Researcher: The site on bacterial small ribosomal subunit protein bS20 is mostly helical and crowded with lysine and arginine, with hydrophobic side chains and an aspartate among them. How does an antibody Fv meet such a mixed surface?

The target sequence: MRNRMNKSKMKTVIHKLDEAVAAGSSDEAKEALRKAISVVAKTASKGTIHKKNASRKISRLTKRVNAMTAAA

The starting Fv: VH: QVKLVQSGAEVKKPGASVKVSCKASGYNIIYYFMAWVRQAPGQGLEWIGEIYPRLGETNYAQKFQGRATMTADTSTSTVYMELSSLRSEDTAVYYCARRAIFRRYMDVWGQGTTVTVSS VL: DIQMTQSPSSLSASVGDRVTITCQASQDIDDELNWYQQKPGKAPKLLIYYADFLESGVPSRFSGSGSGTDYTFTISSLQPEDIATYYCQQSDSDSWTFGGGTKVEIK

Co-folded model of the target and the binder:
């Protein structure tokens, strides 16, 4: 657990994504998703999480944002 | 303020069904999952499943697949959990609990509904 | 389902003691591990999420650690109001599971 600061960055972008979704703004949710994907991918490149786990997290985030913005 | 208020206690006979309600206020239920967790007397917590009210998407623990049915009425901000073919071991307190879509933990809980199954 | 083995099932400690509770998952859960506190007659309350982040308003004497399959919950200095049952819960799979609980008492 060497990169608690990097985990905290992931937590922050995920929480901002929840906030954007709860506000009902498709544009804010898409932008927050882009930032979240970047942070998750960077966290995996630093070894804080395994790359397969990063891909699974990114897939979960993307699927939910797409479902919410498509149903708008 | 976010709040979950559940329906009152139920007493049922074996073989019956029970439907517990969970009314949400202070937020819009279409942007959150609602989970259900139960606790038998003197026992630990057991996750039953969850519903995503916007799409009606449900996910049940294997043990409850086929017996539990979760539904939502977005016009009344209410989620329901129905458990069929009741047995005495279904006697428990049933909790609803909210989670944000991307946060994998339950942050707001209802007060619980006691369901007693006795002959 | 992912099995969560929590130990001990109960413990007694003095005010001021360091209390440690462990959970072992049957497979790697990628830090998707939460800790809840439940007092008698009350709903559970989230204390720690994603293995080691404190929920807002939770006192700093509570902490979590661990990775992979092995996770630890610590109360650095036990207080009388910490009498409760504590549960770990994995959220890595689509079917969430709780540990068996640890009842903490003051002796």

Modeller: The structures and outcomes here are model predictions rather than measurements, so experiments might show different binding effects. HC and LC mark the binder's heavy and light chains, and numbering is sequential along each chain. At the start, the HC loops lie around target Asp18, Val21 and Arg64, while acidic LC residues face basic side chains.

Researcher: What does HC Y31D do?

Modeller: It ranks far worse than the starting design. In CDR-H1, Tyr31 rests against target Val21, Ala22 and Gly24; with aspartate, no reliable binding pose emerges. A small, charged group probably makes a poor cover for that nonpolar patch.

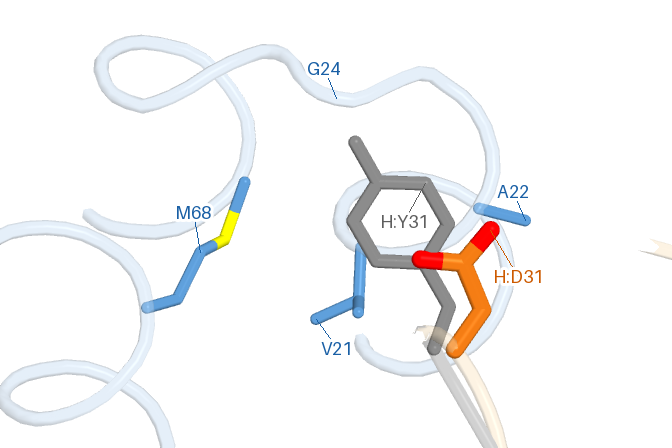
HC Y31D is shown near target Val21, Ala22 and Gly24, with the old side chain gray, the new one orange and target residues blue. Only one of the repeated predictions is pictured each time, with dashes for its possible hydrogen bonds; some don't hold up in repeat predictions, and the text doesn't count them.

Researcher: And HC R103Y + HC Y105D + LC Y49F?

Modeller: The predicted effect is strongly negative. In CDR-H3, Arg103 forms a salt bridge with target Asp18 and lies against His15, which Tyr105 grazes. LC framework Tyr49 contacts target Lys11 and His15. The variant cannot be placed with confidence. Losing the bridge while adding an acid nearby could be responsible, but no mutation is isolated.

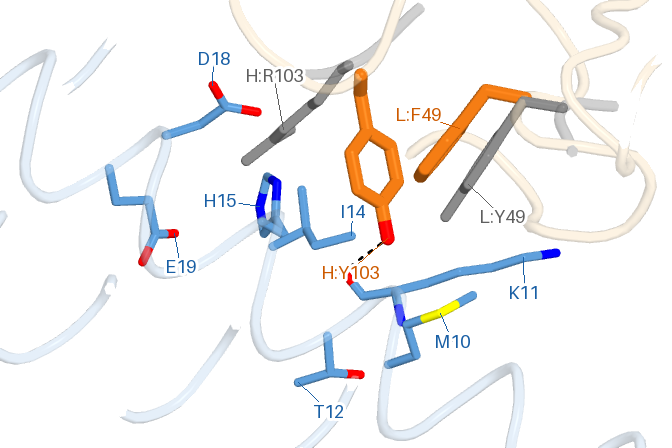
HC R103Y and LC Y49F are shown with target Lys11, His15 and Asp18.

Researcher: What about LC D31K?

Modeller: This design ranks far worse. Asp31 in CDR-L1 pairs with target Lys7, and the lysine variant has no dependable pose. The charge reversal presumably turns attraction into repulsion.

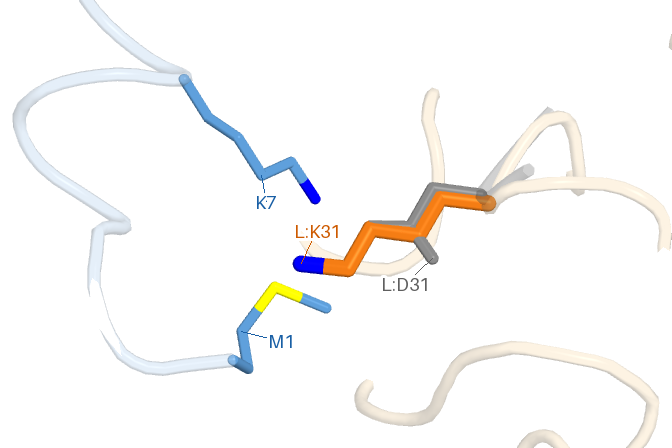
LC D31K is laid onto the earlier design's pose beside target Met1 and Lys7.

Researcher: How does HC F33L fare?

Modeller: Its rank is about unchanged, so the incumbent stays. Either side chain at this CDR-H1 position only brushes target Arg64, suggesting that little depends on the ring.

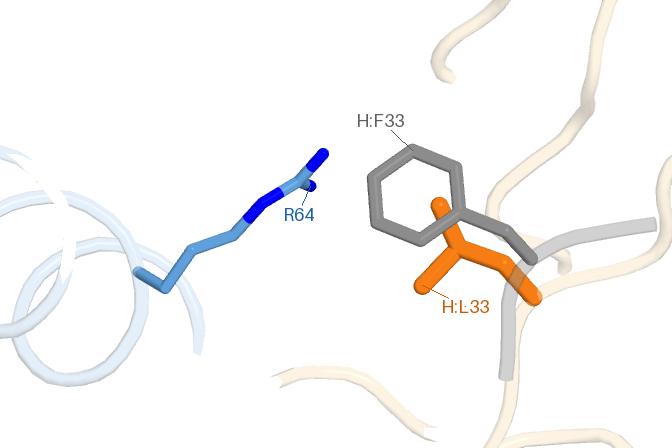
HC F33L is shown beside target Arg64.

Researcher: What happens with LC D31W?

Modeller: It ranks worse. Tryptophan lies against target Lys7, Thr48 and Ile49 but gives up the Lys7 salt bridge, and HC Ile101 loses its backbone hydrogen bond to target Asp18. Together with the lysine result, this suggests that negative charge matters more here than added surface.

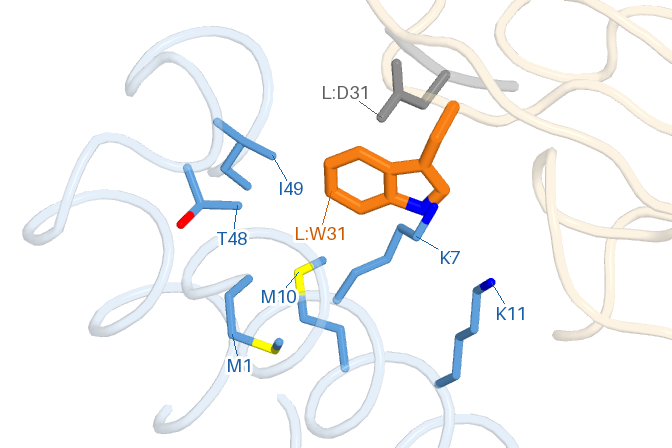
LC D31W is shown with target Lys7, Thr48 and Ile49.

Researcher: And HC I101P?

Modeller: The predicted effect is roughly neutral. Ile101 in CDR-H3 contacts target Arg64 and hydrogen-bonds through its backbone to Asp18. Proline, which has no backbone NH, only skims Asp18, Val21 and Arg64. New packing by HC Leu55 on target Ala67 and HC Phe102 on target Val21 may compensate.

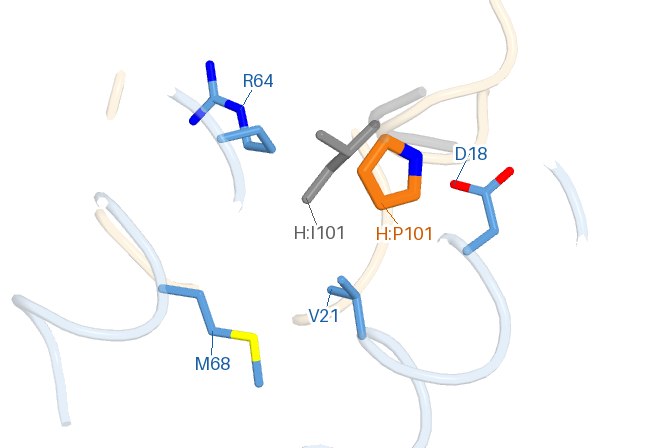
HC I101P is shown with target Asp18, Val21 and Arg64.

Researcher: Where does LC Y49Q land?

Modeller: About level with the incumbent, which stays. Glutamine keeps the contact with target Lys11 but not His15, while LC Tyr50 and Asp52 lose their polar links to target Lys7. The aromatic ring appears dispensable.

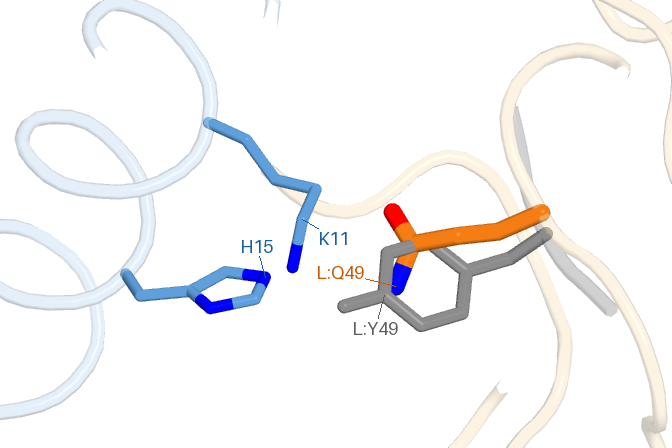
LC Y49Q is shown with target Lys11 and His15.

Researcher: What does LC D92Y do?

Modeller: It ranks better and becomes the incumbent. Asp92 in CDR-L3 has a salt bridge to target Arg56 and a backbone hydrogen bond to Arg60. Tyrosine instead makes a backbone hydrogen bond to Arg56, and LC Glu32 gains a hydrogen bond to target Asn53. The loops may settle more favorably, though the contacts do not fully explain the gain.

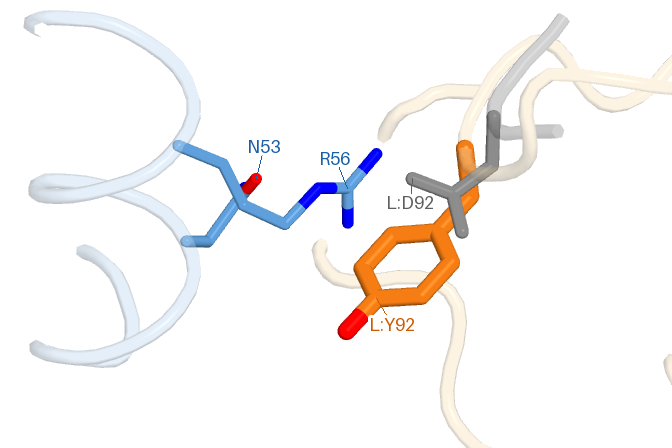
LC D92Y is shown with target Asn53 and Arg56.

Researcher: And HC E57Y?

Modeller: The predicted effect is large and negative. In the incumbent, CDR-H2 Glu57 bridges to target Lys63 and Arg64, whereas tyrosine hardly reaches Arg64. HC Arg99 also ends up near that arginine, so the design probably trades attraction for repulsion.

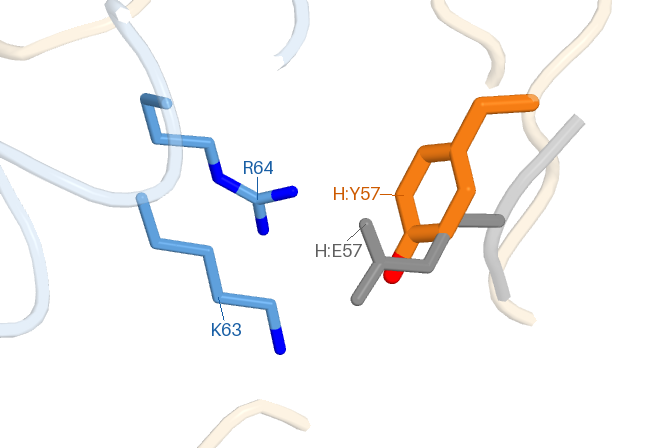
HC E57Y is shown with target Lys63 and Arg64.

Researcher: How about HC F33W?

Modeller: The rank holds about steady, and the mutation is not kept. Tryptophan leans on target Arg64, as phenylalanine does in this incumbent. With leucine also tolerated, the position seems indifferent to these changes in hydrophobic bulk.

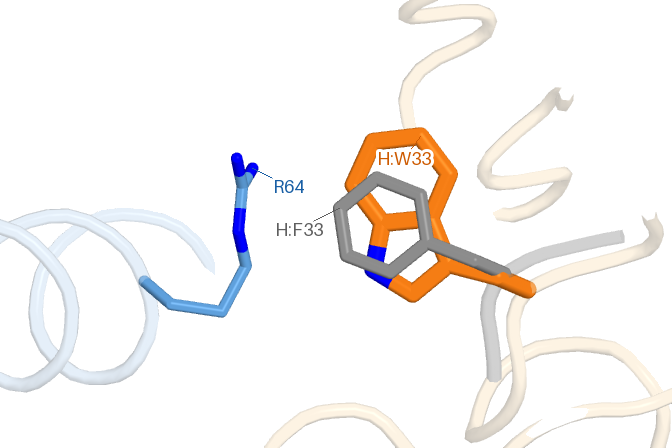
HC F33W is shown beside target Arg64.

Researcher: What comes of LC D52E?

Modeller: It ranks worse. Asp52 in CDR-L2 forms salt bridges with target Arg4 and Lys7, plus a backbone hydrogen bond to Arg4. Glutamate keeps the Arg4 bridge and packs there, but loses the other links. The charge is the same, so the extra methylene probably misplaces the carboxylate.

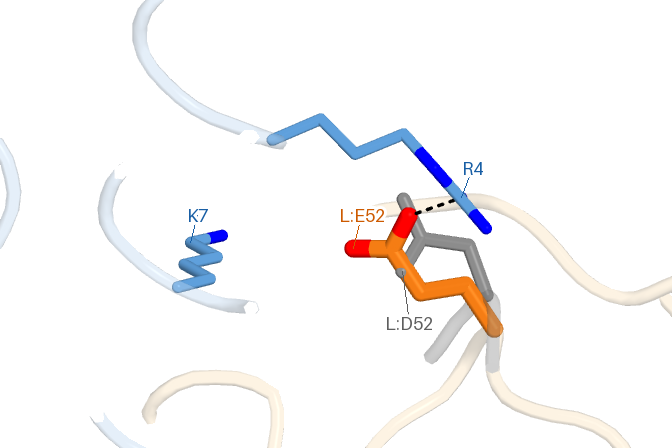
LC D52E is shown with target Arg4 and Lys7.

Researcher: And HC I101L + HC F102I + LC F53Q?

Modeller: The predicted effect is positive, making this the incumbent. HC Leu101 moves onto target Val21, leaving Arg64 and Asp18. HC Ile102 keeps phenylalanine's contacts with target Leu17, Asp18, Leu61 and Arg64, including the backbone bond to Asp18, and adds Ile14 and Val21. In CDR-L2, Gln53 retains only target Lys11, where the ring also covered Arg4, Lys7 and Ser8. A closer aliphatic fit between the helices is plausible, but the credit cannot be divided.

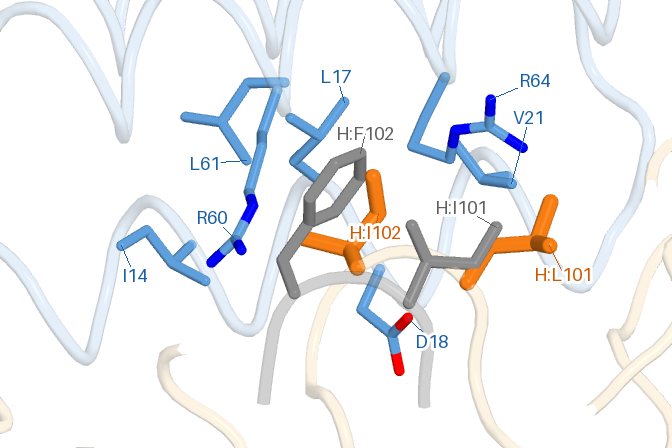
HC F102I and HC I101L are shown with target Ile14, Leu17, Asp18, Val21, Leu61 and Arg64.

Researcher: What about LC D28N + LC E32Y + LC Y92I?

Modeller: That combination ranks far worse, and its pose is uncertain. In the incumbent, CDR-L1 Asp28 grazes target His50 and Asn53, and Glu32 bridges to Arg56, Lys57 and Arg60. LC Tyr92 now hydrogen-bonds to target Asn53 and lies along Arg56. Removing acids from this basic region is a likely cause, though the tyrosine's loss may contribute.

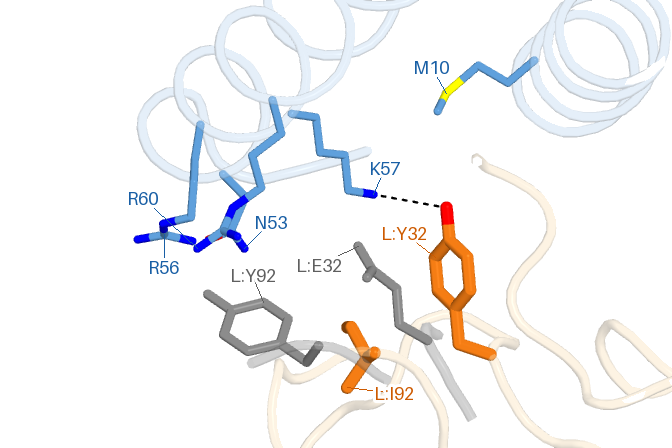
LC E32Y and LC Y92I are shown with target Asn53, Arg56, Lys57 and Arg60.

Researcher: And LC D30L + LC Y50A + LC Y92M?

Modeller: The predicted effect is strongly negative. In CDR-L1, Leu30 still touches target Asn53 but lacks aspartate's bridges to Arg56 and Lys57. In CDR-L2, Ala50 keeps a backbone bond to target Lys11 but loses the ring's packing on Lys11 and Ile14. LC Met92 stays against target Arg56 without the Asn53 hydrogen bond. Any of these losses could matter.

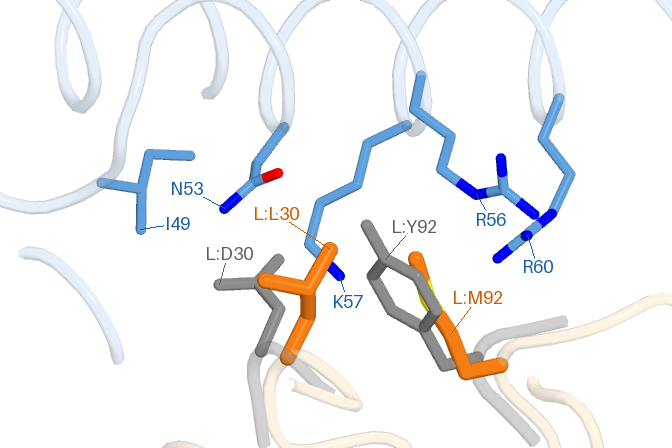
LC D30L and LC Y92M are shown with target Asn53, Arg56, Lys57 and Arg60.

Researcher: What does LC D30G do?

Modeller: It ranks far worse. The bridges to target Arg56 and Lys57 vanish, and glycine only skims Asn53 and Lys57. Both replacements at this position remove the carboxylate, which points to charge, although glycine may also loosen the loop.

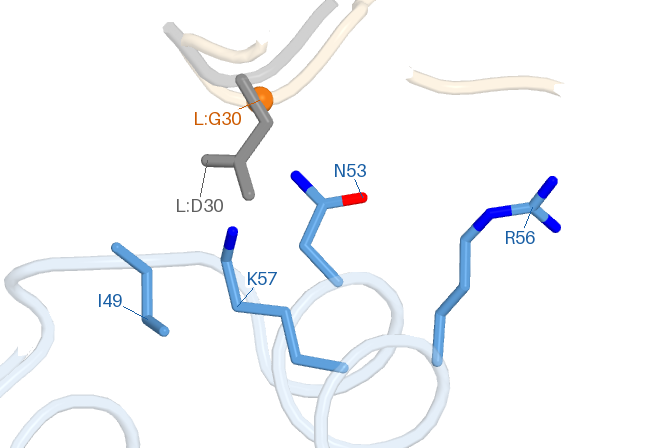
LC D30G is shown with target Asn53, Arg56 and Lys57.

Researcher: And HC A100T?

Modeller: It ranks better and takes over as incumbent. At this CDR-H3 position, threonine only brushes target Asp18, as alanine does, so the contacts leave the gain unexplained.

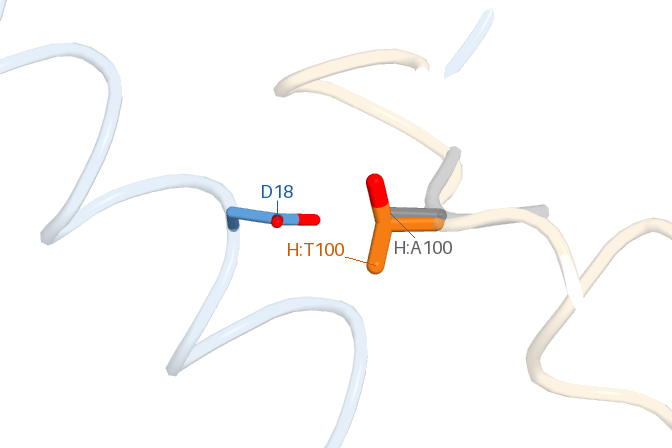
HC A100T is shown beside target Asp18.

Researcher: Which design is best overall?

Modeller: That last one, carrying HC A100T + HC I101L + HC F102I + LC F53Q + LC D92Y. It ranks far better than the start, with a confidently predicted interface.

Its sequences: VH: QVKLVQSGAEVKKPGASVKVSCKASGYNIIYYFMAWVRQAPGQGLEWIGEIYPRLGETNYAQKFQGRATMTADTSTSTVYMELSSLRSEDTAVYYCARRTLIRRYMDVWGQGTTVTVSS VL: DIQMTQSPSSLSASVGDRVTITCQASQDIDDELNWYQQKPGKAPKLLIYYADQLESGVPSRFSGSGSGTDYTFTISSLQPEDIATYYCQQSYSDSWTFGGGTKVEIK

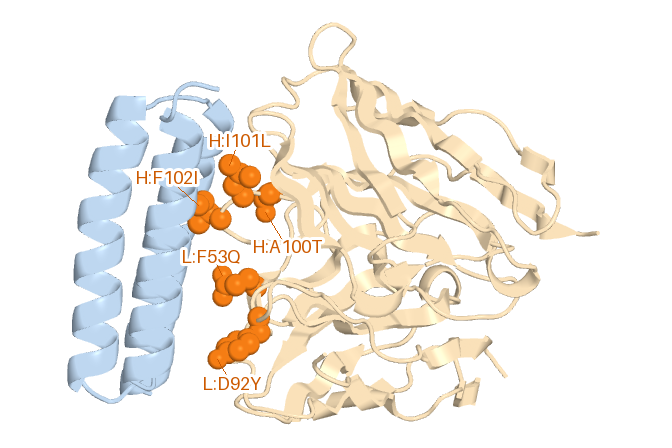
The whole final complex is shown with the target pale blue, the binder pale orange and side chains that differ from the start as orange spheres.

Researcher: So what does this target want from a binder?

Modeller: The predictions favor a hydrophobic CDR-H3 flanked by well-placed acids. HC Leu101 and Ile102 cover the target patch of Ile14, Leu17, Val21 and Leu61, while HC Tyr31 covers target Ala22 and Gly24. Single mutations support carboxylates at HC 57 for target Lys63 and Arg64, LC 30 for Arg56 and Lys57, and LC 31 for Lys7, with aspartate preferred to glutamate at LC 52.

Not every basic residue calls for another acid: tyrosine is favored over aspartate at LC 92. Threonine is favored over alanine at HC 100. HC Arg103, LC Glu32 and LC Tyr50 look worth keeping, though that evidence comes from combined mutations. HC 33, HC 101 and LC 49 tolerate some change. The predictions argue against stripping or reversing the key negative charges, swapping them for aromatic bulk, or putting an acid against the nonpolar patch at HC 31.